Mutating a minibinder against a cold-shock protein

The target is a cold-shock protein from Actinomycetota, or possibly one domain of it.

Target sequence: MQVNPLTLGISRGIVTQFDRETGLGIIACADGTELRFHCIAITDGSRSVEVGASVCFRVFPGMKGNAEAGVVEKL

The binder is a helical protein of 83 residues.

Starting design: SKSKLKILLELFEEADPSARAYLEEKILEFYEAKGIRRPPGEPVSEVPLSKDQERELLEWLENFFAAINPEFGRIVLRVLDND

The two are predicted to dock like this:
Amino acid sequence: MQVNPLTLGISRGIVTQFDRETGLGIIACADGTELRFHCIAITDGSRSVEVGASVCFRVFPGMKGNAEAGVVEKL
Amino acid sequence: SKSKLKILLELFEEADPSARAYLEEKILEFYEAKGIRRPPGEPVSEVPLSKDQERELLEWLENFFAAINPEFGRIVLRVLDND
Repeated sequence: MQVNPLTLGISRGIVTQFDRETGLGIIACADGTELRFHCIAITDGSRSVEVGASVCFRVFPGMKGNAEAGVVEKL
Repeated sequence: SKSKLKILLELFEEADPSARAYLEEKILEFYEAKGIRRPPGEPVSEVPLSKDQERELLEWLENFFAAINPEFGRIVLRVLDND
């Protein structure tokens, strides 16, 4: 039984919204969770992602306990 | 003469203008969480903070942005280290 390193604290989802003006977007996960991200979190440095793109990411708590996505990698 | 927050906002904007706006949002979240009043229309960098509040904010920002993008976490760390 092998544990894929990408599954150790790593989540998957689909980008459902991305606003080029603010750099803010939303990732929807299969379990119904929605997480906000900012374009600086996109690891390839492009600051851009298409709606409908599959991504992996890590979940980080915000100041008010709200979760945000970081280390967003396009699949 | 410039406050650490003003310096940080300028550095974020140089790296990416949308990152400045995102940083301002996170500073506002800290103010709300700590009950720090911001007069309507005042820039987040003009709100008076104690030395302890400023350090706490900068440390939280460094941890948050290091998790989001290490380049931006290092920018915060540089400002923290310029005591």

The site on the target combines nonpolar side chains (Leu24, Ile40, Phe60, Met63) with His38 and charged residues (Arg36, Arg47, Lys64, Glu68). Every structure and binding effect described here is computed, not measured. Each round mutates the best design so far and is compared with it.

1. Binder Ala67, in helix 3, rests against target Phe60. Claim: the Ala67→Pro variant and the starting design are predicted to bind about equally. True or false?

Result: True, about equally. Proline keeps the Phe60 contact, so either compact side chain seems to fit. The mutation is not kept.

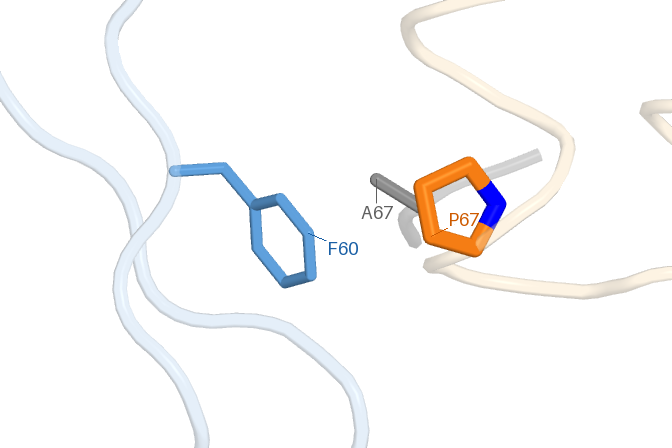
Ala67→Pro beside target Phe60, with the old side chain gray, the new one orange and target residues blue. Dashes in these pictures mark polar contacts in a single prediction; the text goes by what most predictions agree on, which may be fewer bonds.

2. In binder helix 2, Ser18 makes a backbone hydrogen bond with target His38, and Glu29 lies near the like-charged target Glu68. Do Ser18→Ile and Glu29→Val together strengthen or weaken the predicted complex?

Result: They weaken it and are dropped. Ile18 touches target Thr22, His38 and Cys39 without the hydrogen bond, Val29 grazes target Met63, and binder Glu32 loses its salt bridge to target Lys64. The lost polar interactions may outweigh the new packing.

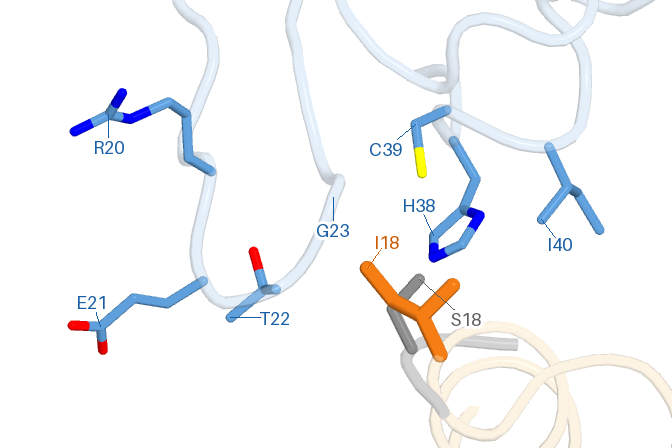
Ser18→Ile with target Thr22, His38 and Cys39.

3. Binder Tyr22, in helix 2, lies against target Leu24, His38 and Ile40 and hydrogen-bonds to Glu68. Binder Phe65, in helix 3, also touches Ile40. Should we expect Tyr22→His with Phe65→Met to boost binding?

Result: No, expect a steep decline. No reliable bound arrangement emerges, and the pair is rejected. Either change could loosen the packing around Ile40.

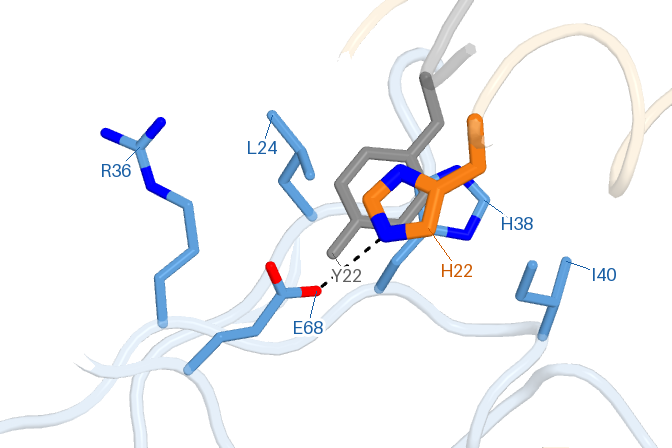
Tyr22→His with target Leu24, His38, Ile40 and Glu68.

4. Binder Trp60, in helix 3, covers target Gly62 and Met63. With Trp60→Arg, is predicted binding increased, decreased or unchanged?

Result: Increased, and the mutation is carried forward. Arginine still touches Met63. Binder Lys26 now reaches Met63 too, while binder Glu29 and Ala33 settle against target Lys64. A flexible side chain may let its neighbors fit better than a bulky ring does.

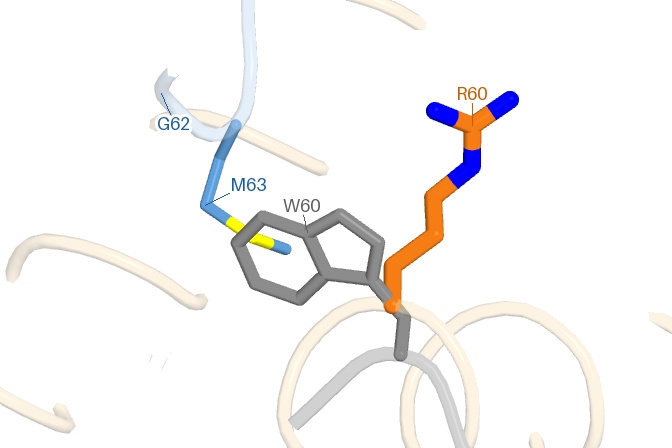
Trp60→Arg with target Gly62 and Met63.

5. Binder Arg60 and Leu61 both touch target Met63. Claim: a variant with Arg60→Tyr and Leu61→Ile is predicted to bind about as well as the best design so far. True or false?

Result: False; predicted binding is far worse, and neither is kept. Tyr60 touches Met63, but Ile61 and binder Lys26 do not. Poorer enclosure of the methionine may outweigh a new salt bridge from binder Glu71 to target Arg47.

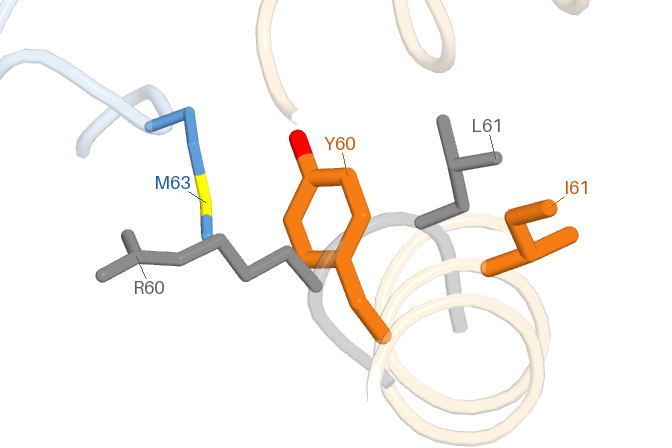
Arg60→Tyr and Leu61→Ile with target Met63.

6. Binder Glu10, in helix 1, has no lasting contact with the target. Does Glu10→Asp strengthen or weaken the modelled complex?

Result: It does neither, and Glu10 stays. Aspartate keeps the charge and also remains clear of the target, which probably explains the tie.

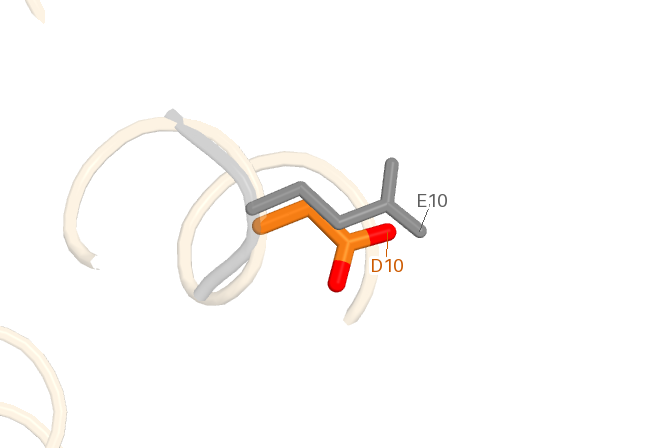
Glu10→Asp, with no target residue near enough to draw.

7. Binder Tyr22 sits against target Leu24, His38, Ile40 and Glu68, and binder Phe64, in helix 3, against target Gly62 and Glu68. Is Tyr22→Met with Phe64→His likely to boost binding?

Result: No, a large decline is predicted, so both are discarded. The binder has no dependable placement. Methionine lacks tyrosine's ring and hydroxyl, and histidine is more polar than phenylalanine; either could matter.

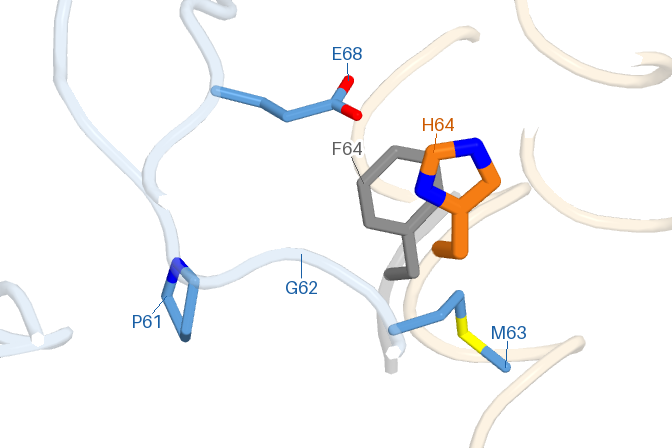
Phe64→His, laid onto the earlier design's pose, with target Pro61, Gly62, Met63 and Glu68.

8. Binder Ile68, in helix 3, nestles against target Ile40 and Ala41. Does Ile68→Phe leave computed binding increased, decreased or unchanged?

Result: Greatly decreased, so Ile68 stays. The ring additionally reaches target Phe60 and Gly70, but binder Tyr22 loses target Ile40 and binder Phe64 loses target Glu68. The extra bulk seems to displace useful neighbors.

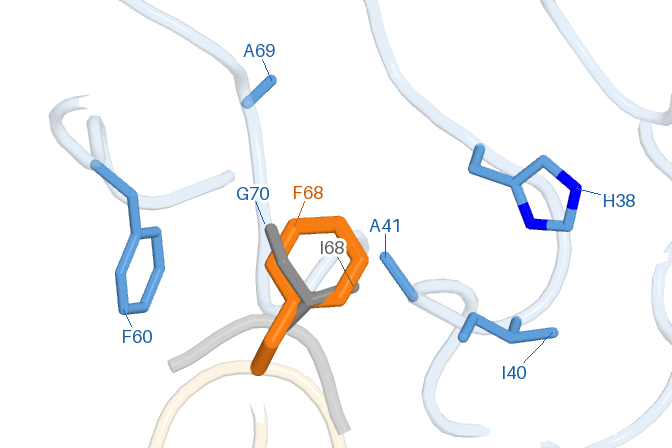
Ile68→Phe with target Ile40, Ala41, Phe60 and Gly70.

9. Binder Tyr22 packs against target Leu24, His38 and Ile40 while bonding to Glu68. Claim: Tyr22→Ile leaves predicted binding about the same. True or false?

Result: False; the prediction is far worse, with no trustworthy complex, and Tyr22 stays. This single change suggests that nonpolar character is insufficient: the site probably needs tyrosine's shape, its hydroxyl or both.

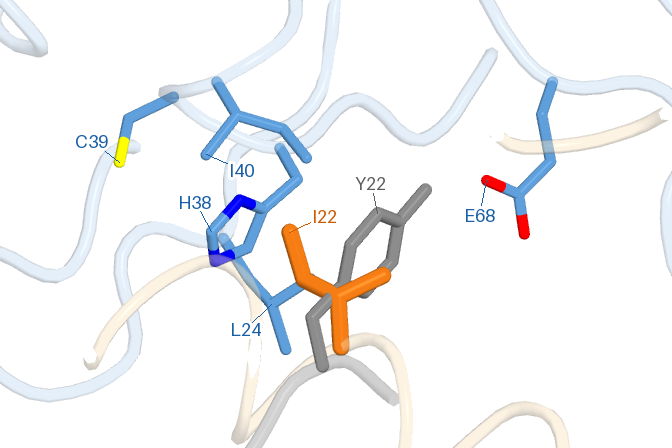
Tyr22→Ile, laid onto the earlier design's pose, with target Leu24, His38, Ile40 and Glu68.

10. Binder Glu29 now forms a salt bridge with target Arg36 and touches Lys64, while remaining near target Glu68. Does Glu29→Lys strengthen or weaken the predicted complex?

Result: It weakens it and is set aside. Lysine only brushes target Met63 and Lys64, and the salt bridge is gone. An acid here seems to gain more from the target's positive residues than it loses to Glu68.

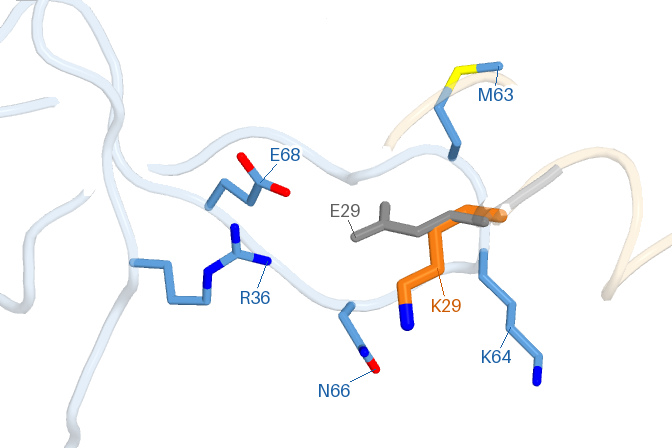
Glu29→Lys with target Arg36, Met63, Lys64 and Glu68.

11. In binder helix 2, Tyr22 hydrogen-bonds to target Glu68. Lys26 forms a salt bridge with that same residue, touches target Met63 and lies near Arg36. Should we expect Tyr22→Ser with Lys26→Phe to boost binding?

Result: No, expect a sharp decline; neither is retained. No convincing complex forms in the model. Both polar links to Glu68 are probably lost, although the role of Lys26 is not isolated.

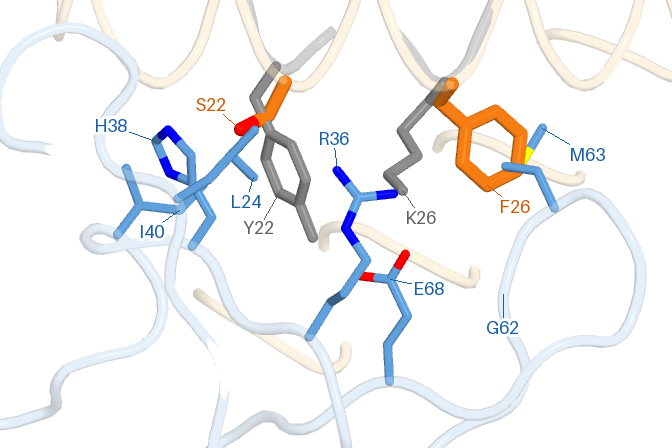
Tyr22→Ser and Lys26→Phe, laid onto the earlier design's pose, with target Leu24, His38, Met63 and Glu68.

12. Binder Arg60 lies against target Met63. With Arg60→Tyr alone, is predicted binding increased, decreased or unchanged?

Result: Decreased, so Arg60 stays. Tyrosine touches Met63, but binder Lys26 and Leu61 lose it. Like tryptophan, this ring seems to keep neighbors from closing in. The loss is milder than in round 5, suggesting that Leu61→Ile did additional harm there.

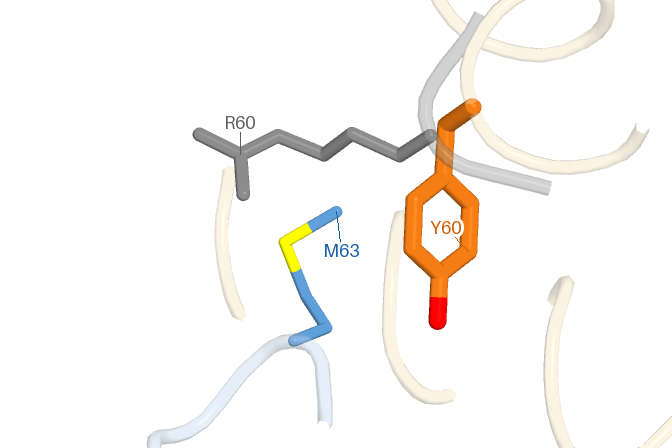
Arg60→Tyr with target Met63.

13. Binder Glu25, in helix 2, forms a salt bridge with target Arg36. Claim: the Glu25→Tyr variant and the best design so far are predicted to bind about equally. True or false?

Result: False; the variant is predicted to bind much worse and is dropped. Tyr25 only skims target Leu24, and binder Tyr22 loses target Ile40. The neutral ring apparently offers little in exchange for the charge pair.

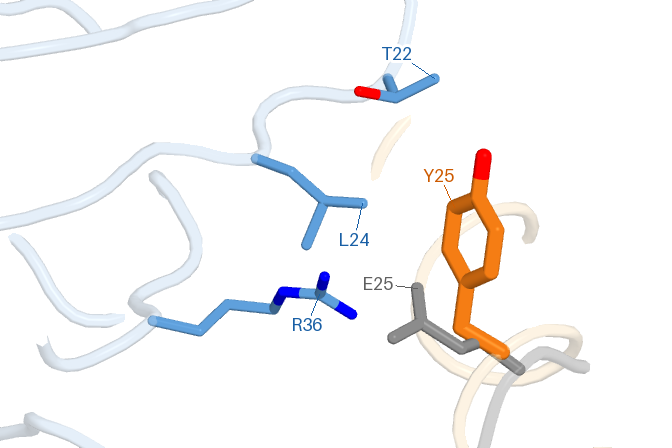
Glu25→Tyr with target Thr22, Leu24 and Arg36.

14. Binder Phe30, in helix 2, presses against target Met63. Does Phe30→Leu strengthen or weaken the modelled complex?

Result: It weakens it greatly and is rejected. The binder docks differently, with Leu30 making no stable target contact. Aromatic rings pair well with methionine, and the smaller leucine may be unable to hold this side of the interface.

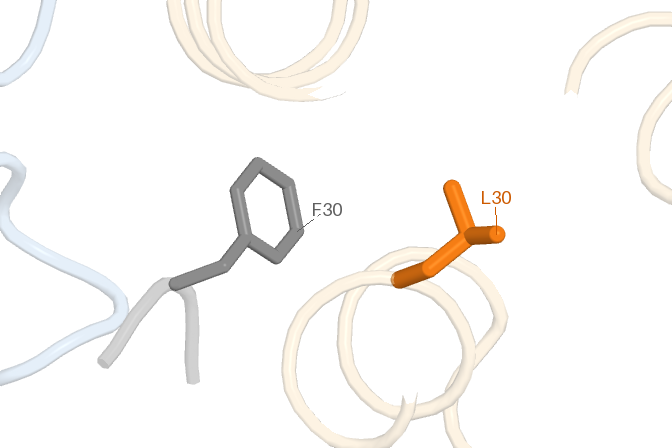
Phe30→Leu, with the old binder laid onto the new pose and no target residue near enough to draw.

15. Binder Ser18 makes a backbone hydrogen bond with target His38, and binder Phe64 rests on target Gly62 and Glu68. Should we expect Ser18→Glu with Phe64→His to boost binding?

Result: No, expect a large decline, and both are discarded. Glu18 makes only glancing contact around His38, as does His64 around Gly62. Both spots seem to lose their close fit, but the blame cannot be divided.

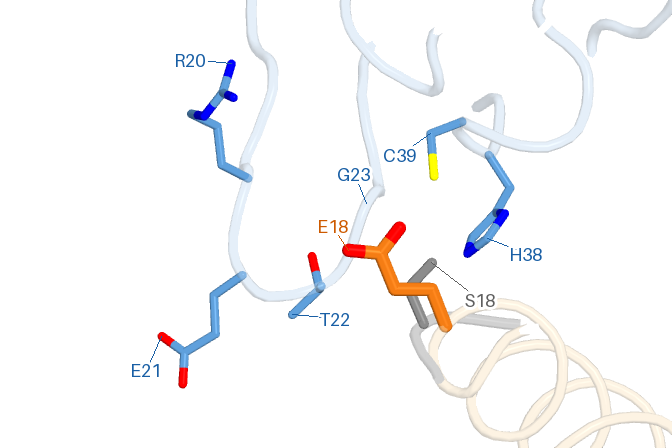
Ser18→Glu with target Arg20, His38 and Cys39.

16. Binder Ala67 touches target Phe60, while binder Asp81, in helix 4, stays clear of the target. With Ala67→Pro and Asp81→Asn, is predicted binding increased, decreased or unchanged?

Result: Increased, and both are carried forward. Pro67 keeps the Phe60 contact and Asn81 adds none, so contacts do not explain the gain. Proline alone was neutral in round 1, but that design had Trp60, so neither mutation can take the credit.

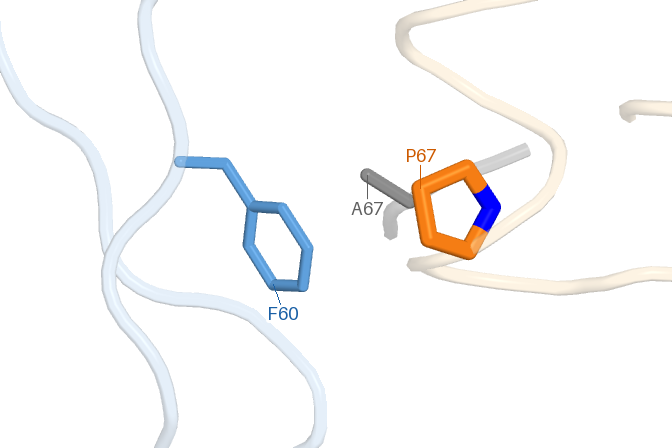
Ala67→Pro with target Phe60.

17. Binder Ala21, in helix 2, makes no sustained target contact. Claim: Ala21→Gly leaves predicted binding about the same. True or false?

Result: False; predicted binding is better, and Gly21 is adopted. Glycine also stays off the target and usually destabilizes helices, so the cause is unclear.

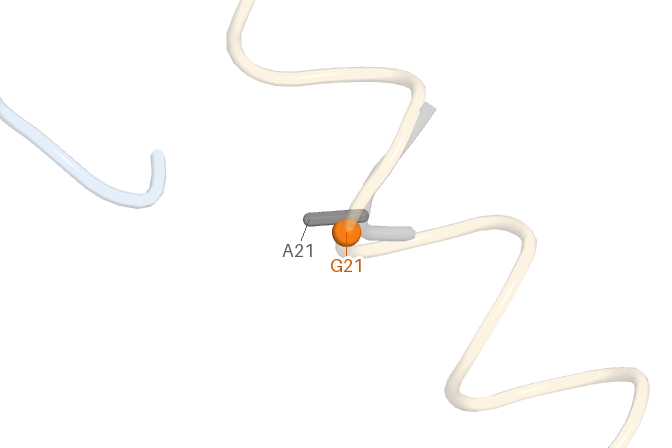
Ala21→Gly, with no target residue near enough to draw.

18. Binder Glu29 touches target Lys64 and lies near target Glu68. Does Glu29→Ile strengthen or weaken the predicted complex?

Result: It weakens it severely, so Glu29 stays. The binder shifts, placing Ile29 against target Ile10, Arg12 and Leu75. Together with the valine and lysine variants, this suggests that the acid helps hold the binder at its original site.

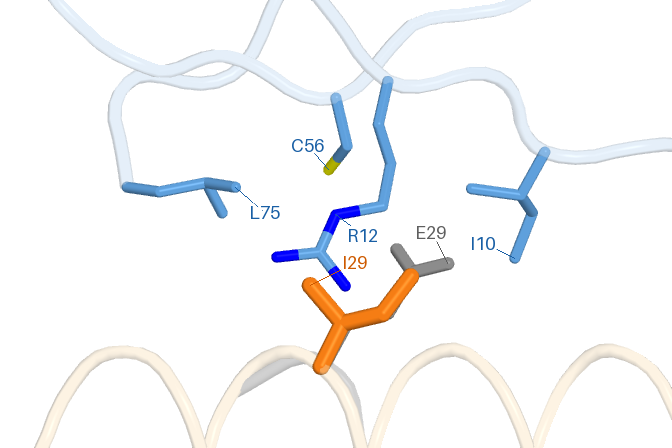
Glu29→Ile, with the old binder laid onto the new pose, beside target Ile10, Arg12 and Leu75.

19. Binder Tyr22 contacts target Leu24, His38, Ile40 and Glu68, and binder Glu32, in helix 2, forms a salt bridge with target Lys64. Is Tyr22→Trp with Glu32→Leu likely to boost binding?

Result: No, a steep decline is predicted, and neither is kept. The binder's position becomes uncertain. Tryptophan is bulkier and lacks the hydroxyl, while leucine cannot form the salt bridge; either may contribute.

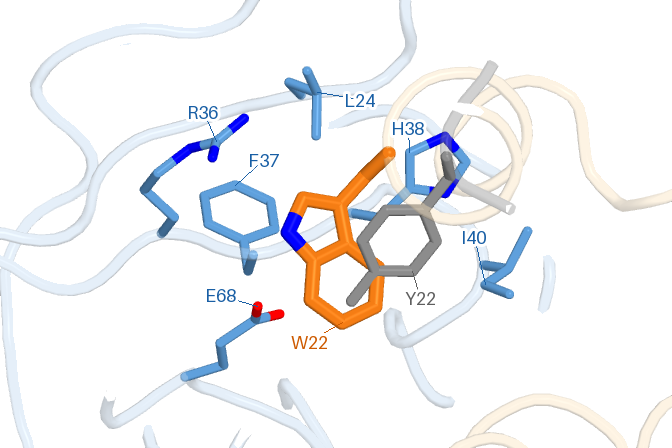
Tyr22→Trp, laid onto the earlier design's pose, with target Leu24, His38, Ile40 and Glu68.

The best design overall carries Ala21→Gly, Trp60→Arg, Ala67→Pro and Asp81→Asn. It is predicted to bind far better than the start, with a confidently modelled interface in which Arg60 also hydrogen-bonds to the backbone of target Met63.

Final design: SKSKLKILLELFEEADPSARGYLEEKILEFYEAKGIRRPPGEPVSEVPLSKDQERELLERLENFFAPINPEFGRIVLRVLNND

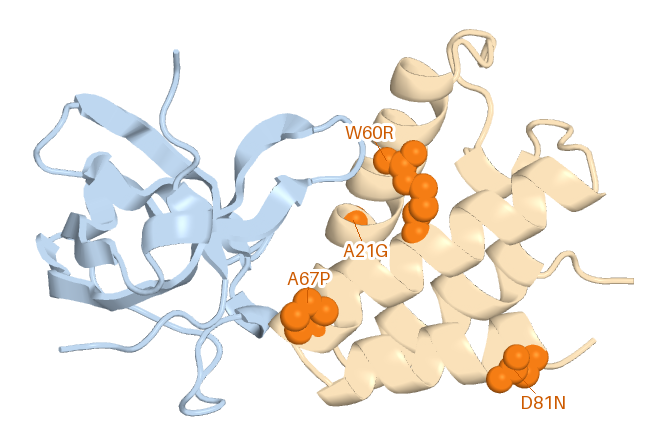
The final complex, with the target pale blue, the binder pale orange and side chains that differ from the start as orange spheres.

For this target, the predictions favor two well-packed patches. Around target Ile40, they favor binder Tyr22, which also bonds to target Glu68, and a modestly sized nonpolar Ile68, with Phe65, Asn69 and Phe72 alongside. Around target Gly62 and Met63, they favor aromatic Phe30, flexible Arg60, Leu61 and probably Phe64 on the binder.

At the edges, they favor acids at binder positions 25 and 29, near target Arg36 and Lys64, and probably a small polar Ser18 against target His38. Binder Asp16, Lys26 and Glu32 pair with target Arg47, Glu68 and Lys64 respectively, though none is tested alone. The predictions argue against replacing Tyr22, shrinking Phe30, removing the acids at 25 and 29, or placing bulky rings at binder positions 60 and 68.